The starting design is a nanobody of 122 residues that sets all three of its CDR loops against a DUF3305 domain-containing protein from Hyphomicrobiales. The structures and binding effects described here are computed predictions, not experimental findings.

Target sequence: MAEDRFTVGVVAIKRKLKSAWVSHAWAPLAVLPAAPAATPWTLLSREGEDETWYAGPAEVTLHSGETAHYRDNLSVERPSLWVALRPTAGEELDVALVTADPYEGEALAESADLLVEAVPMPPDIVERVAAFFAAHHVERPFFKRKRDRAGTGGGPRPPVPEEGEP

Starting design: EVQLVESGGGVVQPGGSLRLSCAASGFSVSYSFMNWYRQAAGIERELIASINVIGETKYVDSVKGRFTISRDNSENTMYLQMNSLRAEDTGLYYCAAKPPGYSPYEPEEIYWGQGTLVTVSS

Predicted structure:
């Protein structure tokens, strides 16, 4: 199995809440195509009561076994990255994961323990994911006898129906 | 600055062919989701063909088998090959793109060409 690993920068937003219980809420905001050499959790800007922070570097890993998932991401009008932040003690946060796999990303978003958002995939990363897909994706042949599929073990399987209308 | 310029429209008899071009600048056609639309007189623009980042294409039923969308990365140009043209294919043809962005605050922006006229008449 081939992998491509590369480093990105993560940007988070801290929003002021009107709650008596919680003064602020954090969310992922954006991914930078390269991580700046700045200290993680550096304030970048304020707009009103909201703050934008550089959360630090994160590693994205592409796996050759998941190229169909990257195809699904790239086949929509605005490809995305999923960023997961993990709250820790004392209102601290970690960057838990950045993924180009929409199925992994949506599964993480169902976790009560993570703050997950899909953010725009920058052009440089779109190119890298598209190149990885082109280099590693192997289309499985359509097997015309579908009722034999369960009995063939590692044999070909029907393609996933993926030609939806826009 | 993103710009799309269509060309290749004209007058053609039924059963004839035309190839439309959409020359792009300010972004790469290789890494963009791009579309062809057409607009007949008095009707809203209709999406007729799409090509995604990885080169997969989709067509509306009325053009399937007759029209082919493609792109040439070295010329940064998208094409629409139109065969077996019919009178109902008459209209203005537009290309459209949503290039990738960097910011979630950036509005979802569709960039349009000015259109090229196709007339199918005997």
């Amino acid at each position: 199995m081939a992998e491509d690993r590369f480093t990105v920068g993560v940007v988070a937003i801290k929003r002021k809440l009107k709650s008596a219980w919680v003064s602020h809420a954090w969310a992922p905001l954006a991914v930078l195509p390269a991580a700046p050499a700045a200290t993680p959790w550096t304030l970048l800007s304020r707009e009103g009561e909201d703050e934008t922070w550089y959360a630090g570097p994160a590693e994205v890993t592409l796996h050759s076994g998941e190229t169909a998932h990257y195809r699904d991401n790239l086949s929509v009008e605005r490809p995305s990255l999923w960023v997961a932040l993990r709250p820790t003690a004392g209102e601290e946060l970690d960057v838990a994961l950045v993924t180009a796999d929409p199925y992994e990303g949506e599964a993480l978003a169902e976790s009560a323990d993570l703050l997950v958002e899909a953010v725009p995939m920058p052009p440089d990363i779109v190119e890298r994911v598209a190149a990885f897909f082109a280099a590693h994706h192997v289309e499985r042949p359509f097997f015309k006898r579908k009722r034999d599929r369960a009995g063939t073990g590692g044999g070909p399987r029907p393609p996933v129906p993926e030609e939806g209308e826009p | 600055e993103v710009q799309l310029v269509e060309s290749g429209g004209g007058v053609v008899q039924p059963g004839g062919s035309l190839r439309l071009s959409c020359a792009a600048s300010g972004f790469s056609v290789s890494y963009s989701f791009m579309n062809w639309y057409r607009q007949a007189a008095g009707i809203e623009r209709e999406l007729i063909a799409s090509i995604n980042v990885i080169g997969e294409t989709k067509y509306v039923d009325s053009v399937k088998g007759r029209f082919t969308i493609s792109r040439d990365n070295s010329e940064n140009t998208m094409y629409l090959q139109m065969n077996s043209l019919r009178a109902e294919d008459t209209g203005l043809y537009y290309c459209a793109a949503k290039p990738p962005g960097y910011s979630p605050y950036e509005p979802e922006e569709i960039y349009w060409g000015q259109g090229t006229l196709v007339t199918v008449s005997s």

Numbering is sequential along each chain and follows no antibody scheme. In CDR1, Y31 lies against target helix residues E127 and A130, and F33 covers target loop residues V76 and E77. In CDR2, N52 meets the target's S75, V53 its L74 and V126, and I54 its R71, L74 and F133, while E56 forms a salt bridge with R71. In CDR3, K98 pairs with target E77, and E108 sits near that same acid. Binder P100 and Y102 gather around target P123, and binder P104 and Y105 reach target L29.

Each variant is built on, and compared with, the best design so far, called the template.

The first variant, S50→R with N52→M, is classified by prediction as strongly affinity-reducing. In the template, S50 makes no steady contact and N52 rests against target S75. With both enlarged, the nanobody cannot be placed reliably. Crowding is a plausible cause, though neither substitution can be blamed alone.

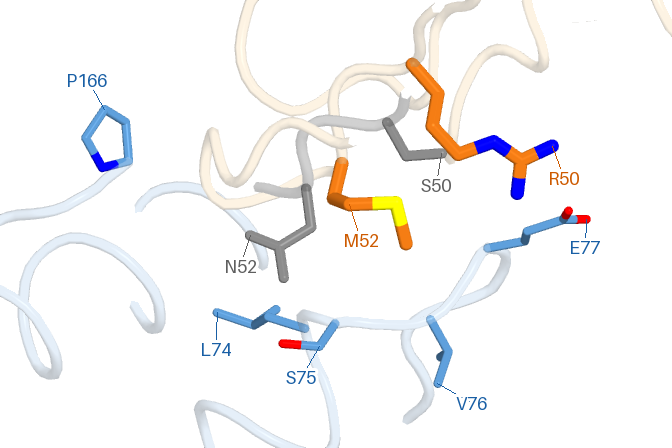
Binder S50→R and N52→M near target L74, S75, V76 and E77, with old side chains in gray, new ones in orange and target residues in blue. Here and below, any dashes link polar atoms that lie close in one sampled model; only those that persist from model to model count as bonds in the text.

K98→I is predicted to favor complex formation. Isoleucine gives up the salt bridge to target E77 but still leans on that residue. Meanwhile, binder E108 loses its unfavorable approach to E77 and forms a salt bridge with target R78, and binder Y105 gains a hydrogen bond to target T52. An exposed ion pair is often worth little, because water solvates the separate charges well, and here the rearranged contacts seem to outweigh its loss. This variant becomes the template.

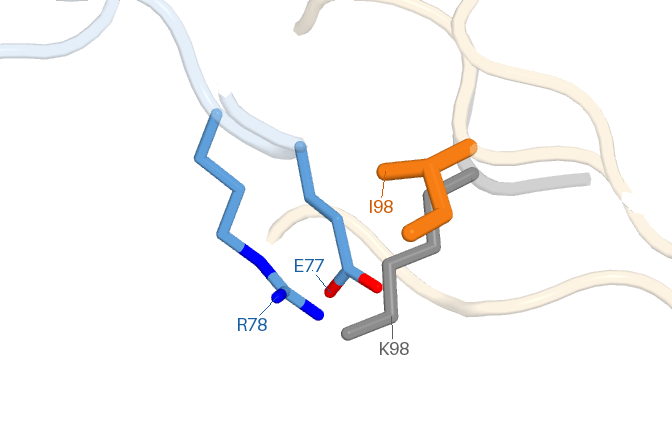
Binder K98→I beside target E77 and R78.

Predicted binding with F33→T and E108→D worsens sharply. The template's F33 ring covers target V76 and E77, and its E108 holds target R78 through packing, a salt bridge and a backbone hydrogen bond. The variant has no dependable bound structure. Both side chains become shorter, so either might fail to reach its partner, and this pair alone cannot tell us which.

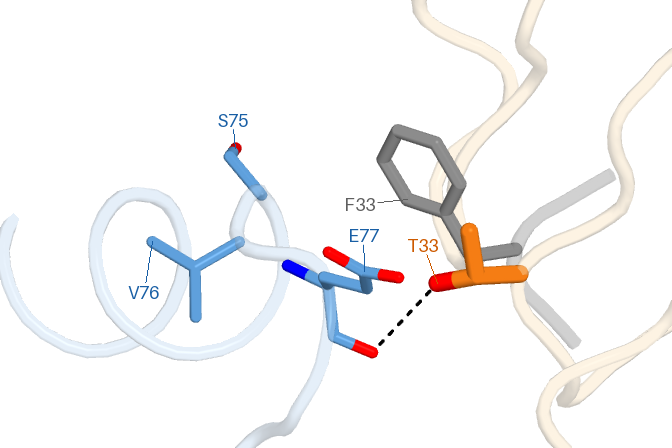
Binder F33→T beside target S75, V76 and E77.

When E108→D is modeled alone, the complex is about as stable as before, and the template is retained. Aspartate keeps the packing and salt bridge with target R78, although the backbone hydrogen bond goes, as does the contact of binder V53 with target V126. Since the shorter acid is tolerated, suspicion for the previous result falls mainly on the loss of the F33 ring.

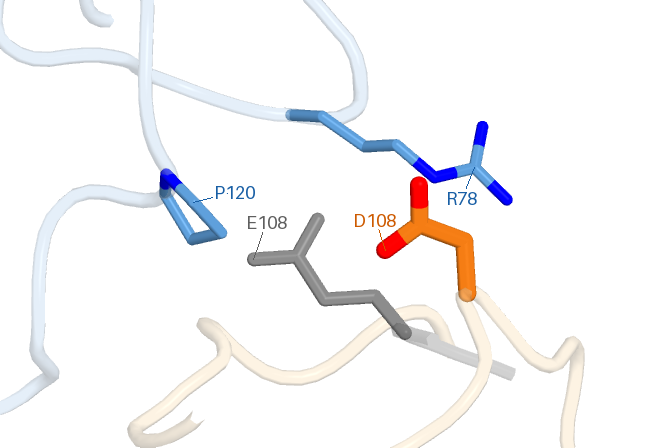
Binder E108→D beside target R78 and P120.

The variant with F33→Y and P100→Q is classified as roughly neutral for predicted affinity and is not carried forward. Tyrosine covers target V76 and E77 as phenylalanine does. Glutamine keeps target V126 and trades proline's contact with P123 for hydrogen bonds to the backbone of P79 and M121. New hydrogen bonds need not bring a net gain, since they replace bonds to water, though opposing effects of the two substitutions could also cancel.

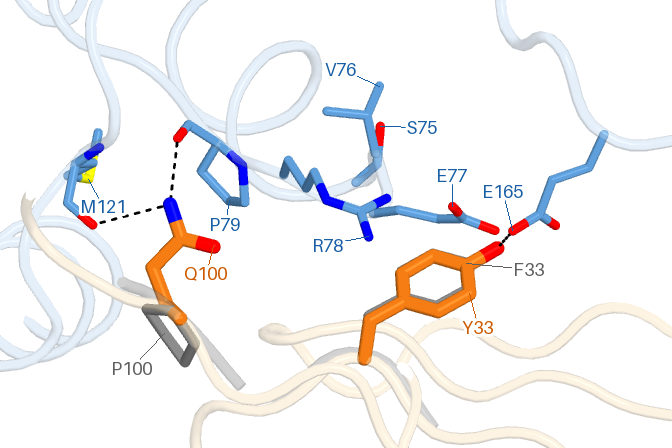
Binder F33→Y and P100→Q, with target residues including V76, E77, P79 and M121.

Together, N52→T and E108→Y are expected to disfavor complex formation. Threonine still touches target S75, to which binder E56 gains a hydrogen bond. Tyrosine spreads over target R78, P79 and P120 and bonds to the backbone of P79 and M121, but the salt bridge and backbone hydrogen bond to R78 are gone. The cost may lie in the lost charge or in a branched side chain at 52. In either case, added contacts do not guarantee a better design.

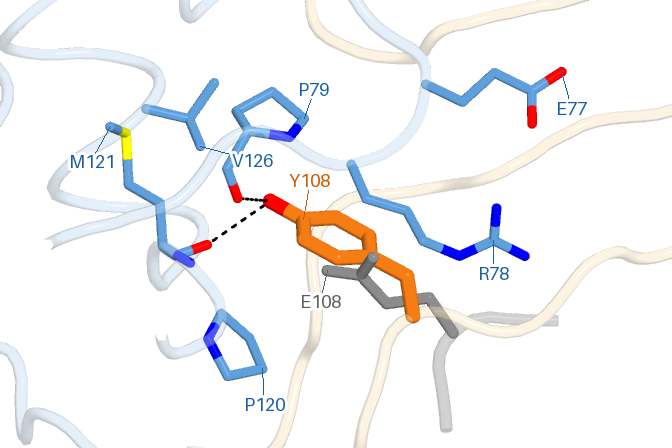
Binder E108→Y among target R78, P79, P120 and M121.

Computed binding with N52→Y and V53→L worsens greatly. The template fits N52 against target S75 and V53 against target L74 and V126, whereas the variant finds no convincing position on the target. As in the first variant, CDR2 gains bulk, which suggests that this loop has little room to spare.

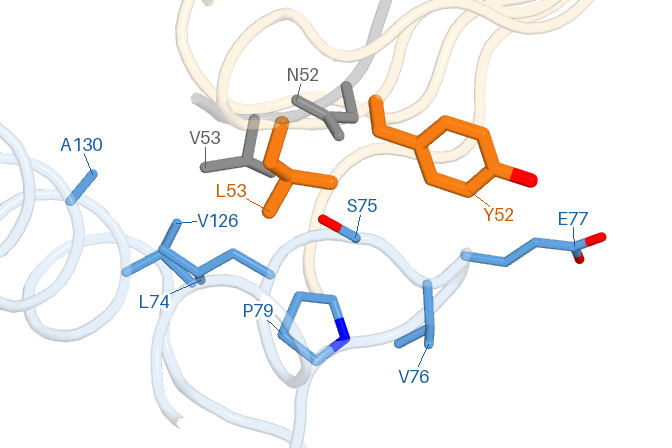
Binder N52→Y and V53→L near target L74, S75 and V126.

When Y31→N and G101→L are modeled together, the complex is stabilized. Where tyrosine lies on target E127 and A130, asparagine settles against P123, V126 and E127 and hydrogen-bonds to E127. Binder G101 only grazes the target stretch from P120 to P123, while leucine offers P120 a nonpolar side chain to rest against. Binder E109 also gains a backbone hydrogen bond to target R78. Either substitution could account for the gain, and both enter the template.

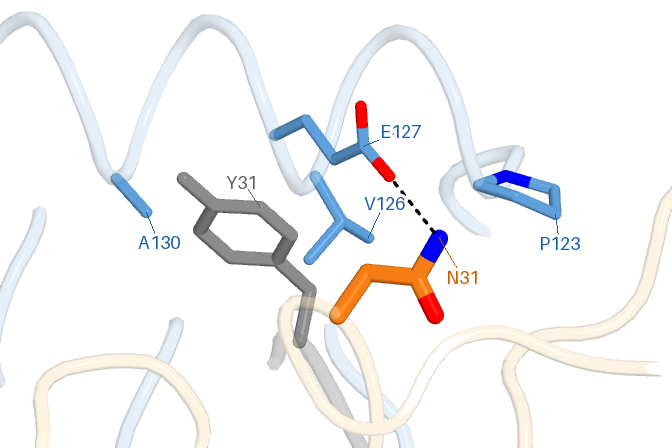
Binder Y31→N beside target P123, V126, E127 and A130.

E108→L is classified by prediction as strongly affinity-reducing. In the current template E108 simply lies against target R78, and with leucine no trustworthy complex emerges. That contact hardly explains so large an effect. Still, aspartate is tolerated in an earlier template and the tyrosine-containing variant fares worse, so a negative charge near this arginine probably matters even without a steady salt bridge.

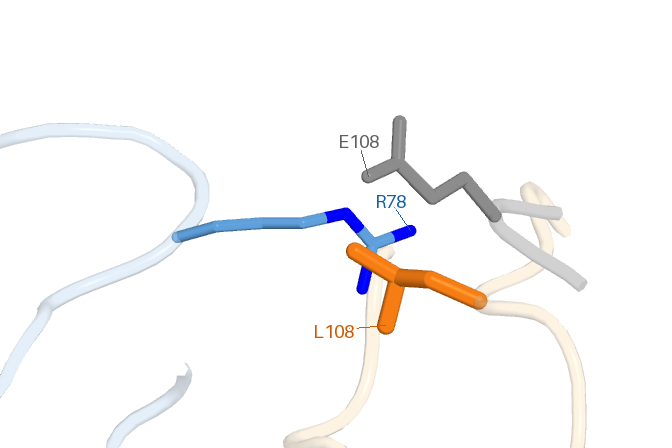
Binder E108→L beside target R78, with the variant laid onto the template's pose.

N31→L with N52→L is predicted to disfavor complex formation heavily. Leucine cannot make the hydrogen bond from N31 to target E127, and it replaces the polar amide of N52 beside target S75. The resulting structure is too uncertain to show new contacts, and either change could be responsible.

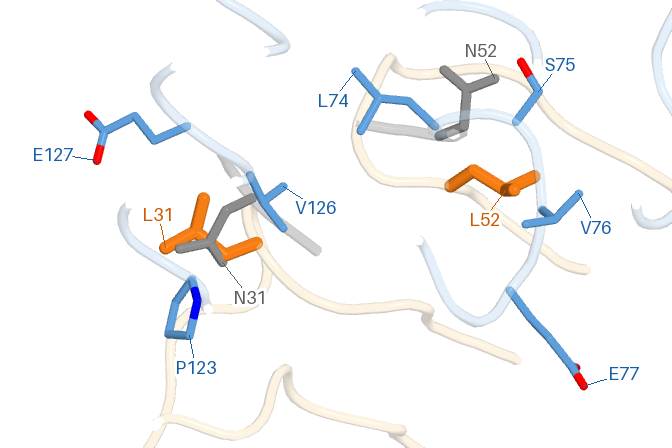
Binder N31→L and N52→L, with target residues including S75, P123, V126 and E127.

Predicted binding with N31→I improves, and this variant becomes the template. Isoleucine keeps the contacts with target P123, V126 and E127 without the hydrogen bond, while binder I54 loses a contact with target A130. Proline and valine present a nonpolar surface, which a compact hydrophobic side chain probably suits better than an amide. The hydrogen bond thus appears dispensable. That points toward N52→L in the previous variant, although leucine and isoleucine differ in shape and need not behave alike at 31.

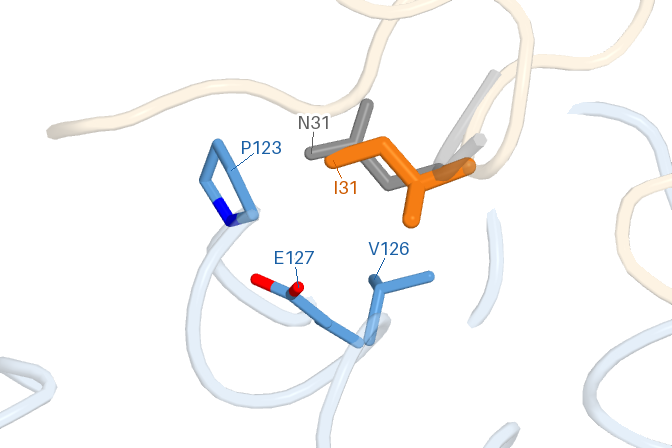
Binder N31→I beside target P123, V126 and E127.

When I98→V and P99→L are modeled together, the complex is destabilized. Valine meets target E77 and R78 just as isoleucine does, and leucine only brushes R78 from a position that has no steady contact in the template. Binder L101 picks up R78, while binder P104 loses target A30. A smaller side chain at 98 may fill its space less well, or removing the proline may loosen CDR3.

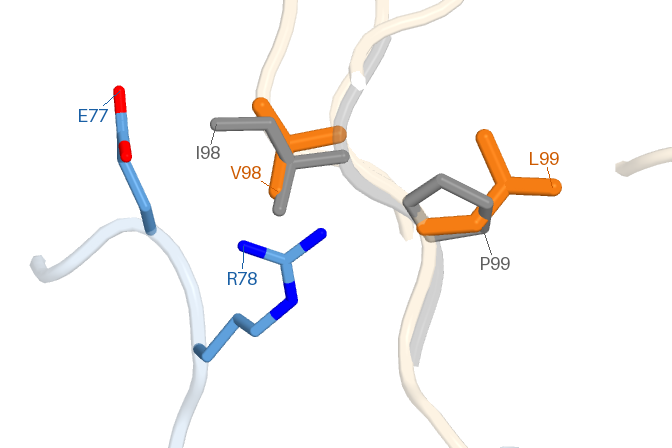
Binder I98→V and P99→L beside target E77 and R78.

For I54→Y, the predicted classification is strongly affinity-reducing. Isoleucine nestles among target R71, L74 and F133, all helix residues, and tyrosine leaves the nanobody without a well-defined placement. Here the effect belongs to a single substitution. The likely reason is that a long, rigid ring with a polar tip does not fit this largely hydrophobic site.

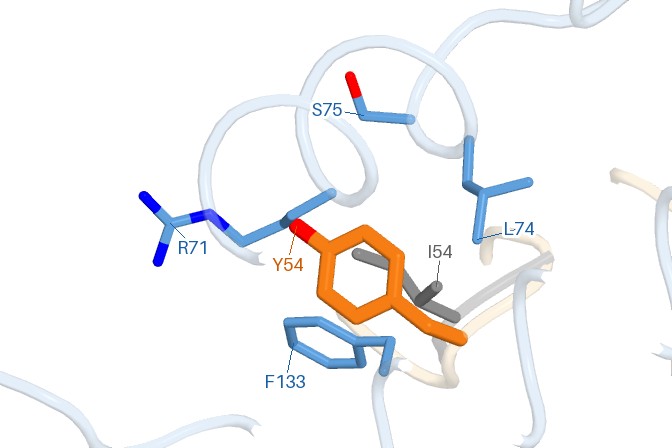
Binder I54→Y among target R71, L74, S75 and F133.

I98→V with P100→R is expected to disfavor complex formation. Valine again keeps target E77 and R78, and arginine keeps target P123 and V126 while adding a hydrogen bond to the backbone of P79. Elsewhere, binder F33 gains target S75, and binder E108 gains target P120 and a backbone hydrogen bond to R78. However, binder E109 loses its own bond to R78, and binder P104 lifts off target L29 and A30. CDR3 seems to shift at the expense of its hold on that strand. Both variants containing I98→V fare worse, but neither isolates it.

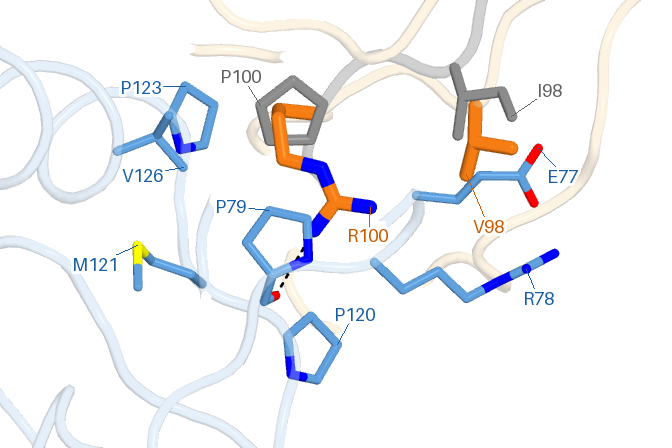
Binder I98→V and P100→R, with target residues including E77, R78, P79, P123 and V126.

Modeled binding with V53→M worsens. Methionine retains valine's contacts with target L74 and V126 and extends to P79, so the contacts alone do not explain the decline. A long, flexible chain may cost more to hold in place than a short, branched one that already fits.

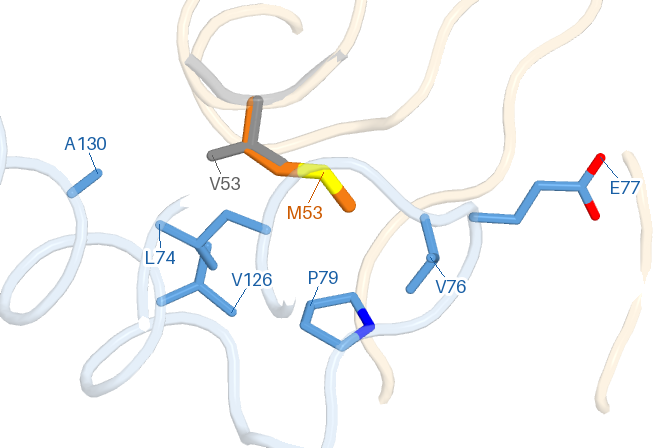
Binder V53→M near target L74, P79 and V126.

The best design overall is the template produced by N31→I. Relative to the start it carries Y31→I, K98→I and G101→L. Its predicted binding is far better, and its interface is modeled with confidence.

Final design: EVQLVESGGGVVQPGGSLRLSCAASGFSVSISFMNWYRQAAGIERELIASINVIGETKYVDSVKGRFTISRDNSENTMYLQMNSLRAEDTGLYYCAAIPPLYSPYEPEEIYWGQGTLVTVSS

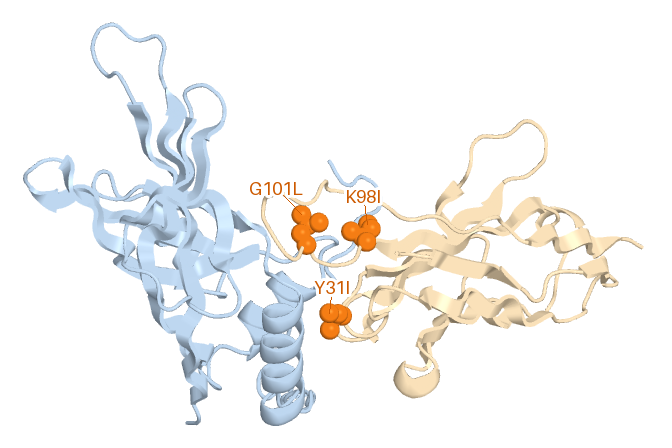
The whole final complex, with the target in pale blue, the binder in pale orange and the side chains that differ from the start as orange spheres.

For this target, the predictions favor aliphatic side chains of moderate size across much of the interface: binder I31 on target P123, V126 and E127, V53 on L74 and V126, I54 among R71, L74 and F133, and I98 against E77 and R78. Binder L101 on target P120 fits the pattern, though its own contribution is never isolated. They also favor an aromatic ring at binder position 33 over target V76 and E77, an acid at 108 beside target R78, and keeping N52 against target S75. Every variant that replaces N52 fares worse, although each carries a second substitution. The binder's P99, P100 and P104 are reasonable to keep, the last two for their contacts and the first possibly for loop shape.

The predictions argue against added bulk at binder positions 52 to 54, a small residue at 33 and an uncharged one at 108. They also give little reason to pursue polar contacts for their own sake, since isoleucine is preferred to both a salt-bridging lysine at 98 and a hydrogen-bonding asparagine at 31.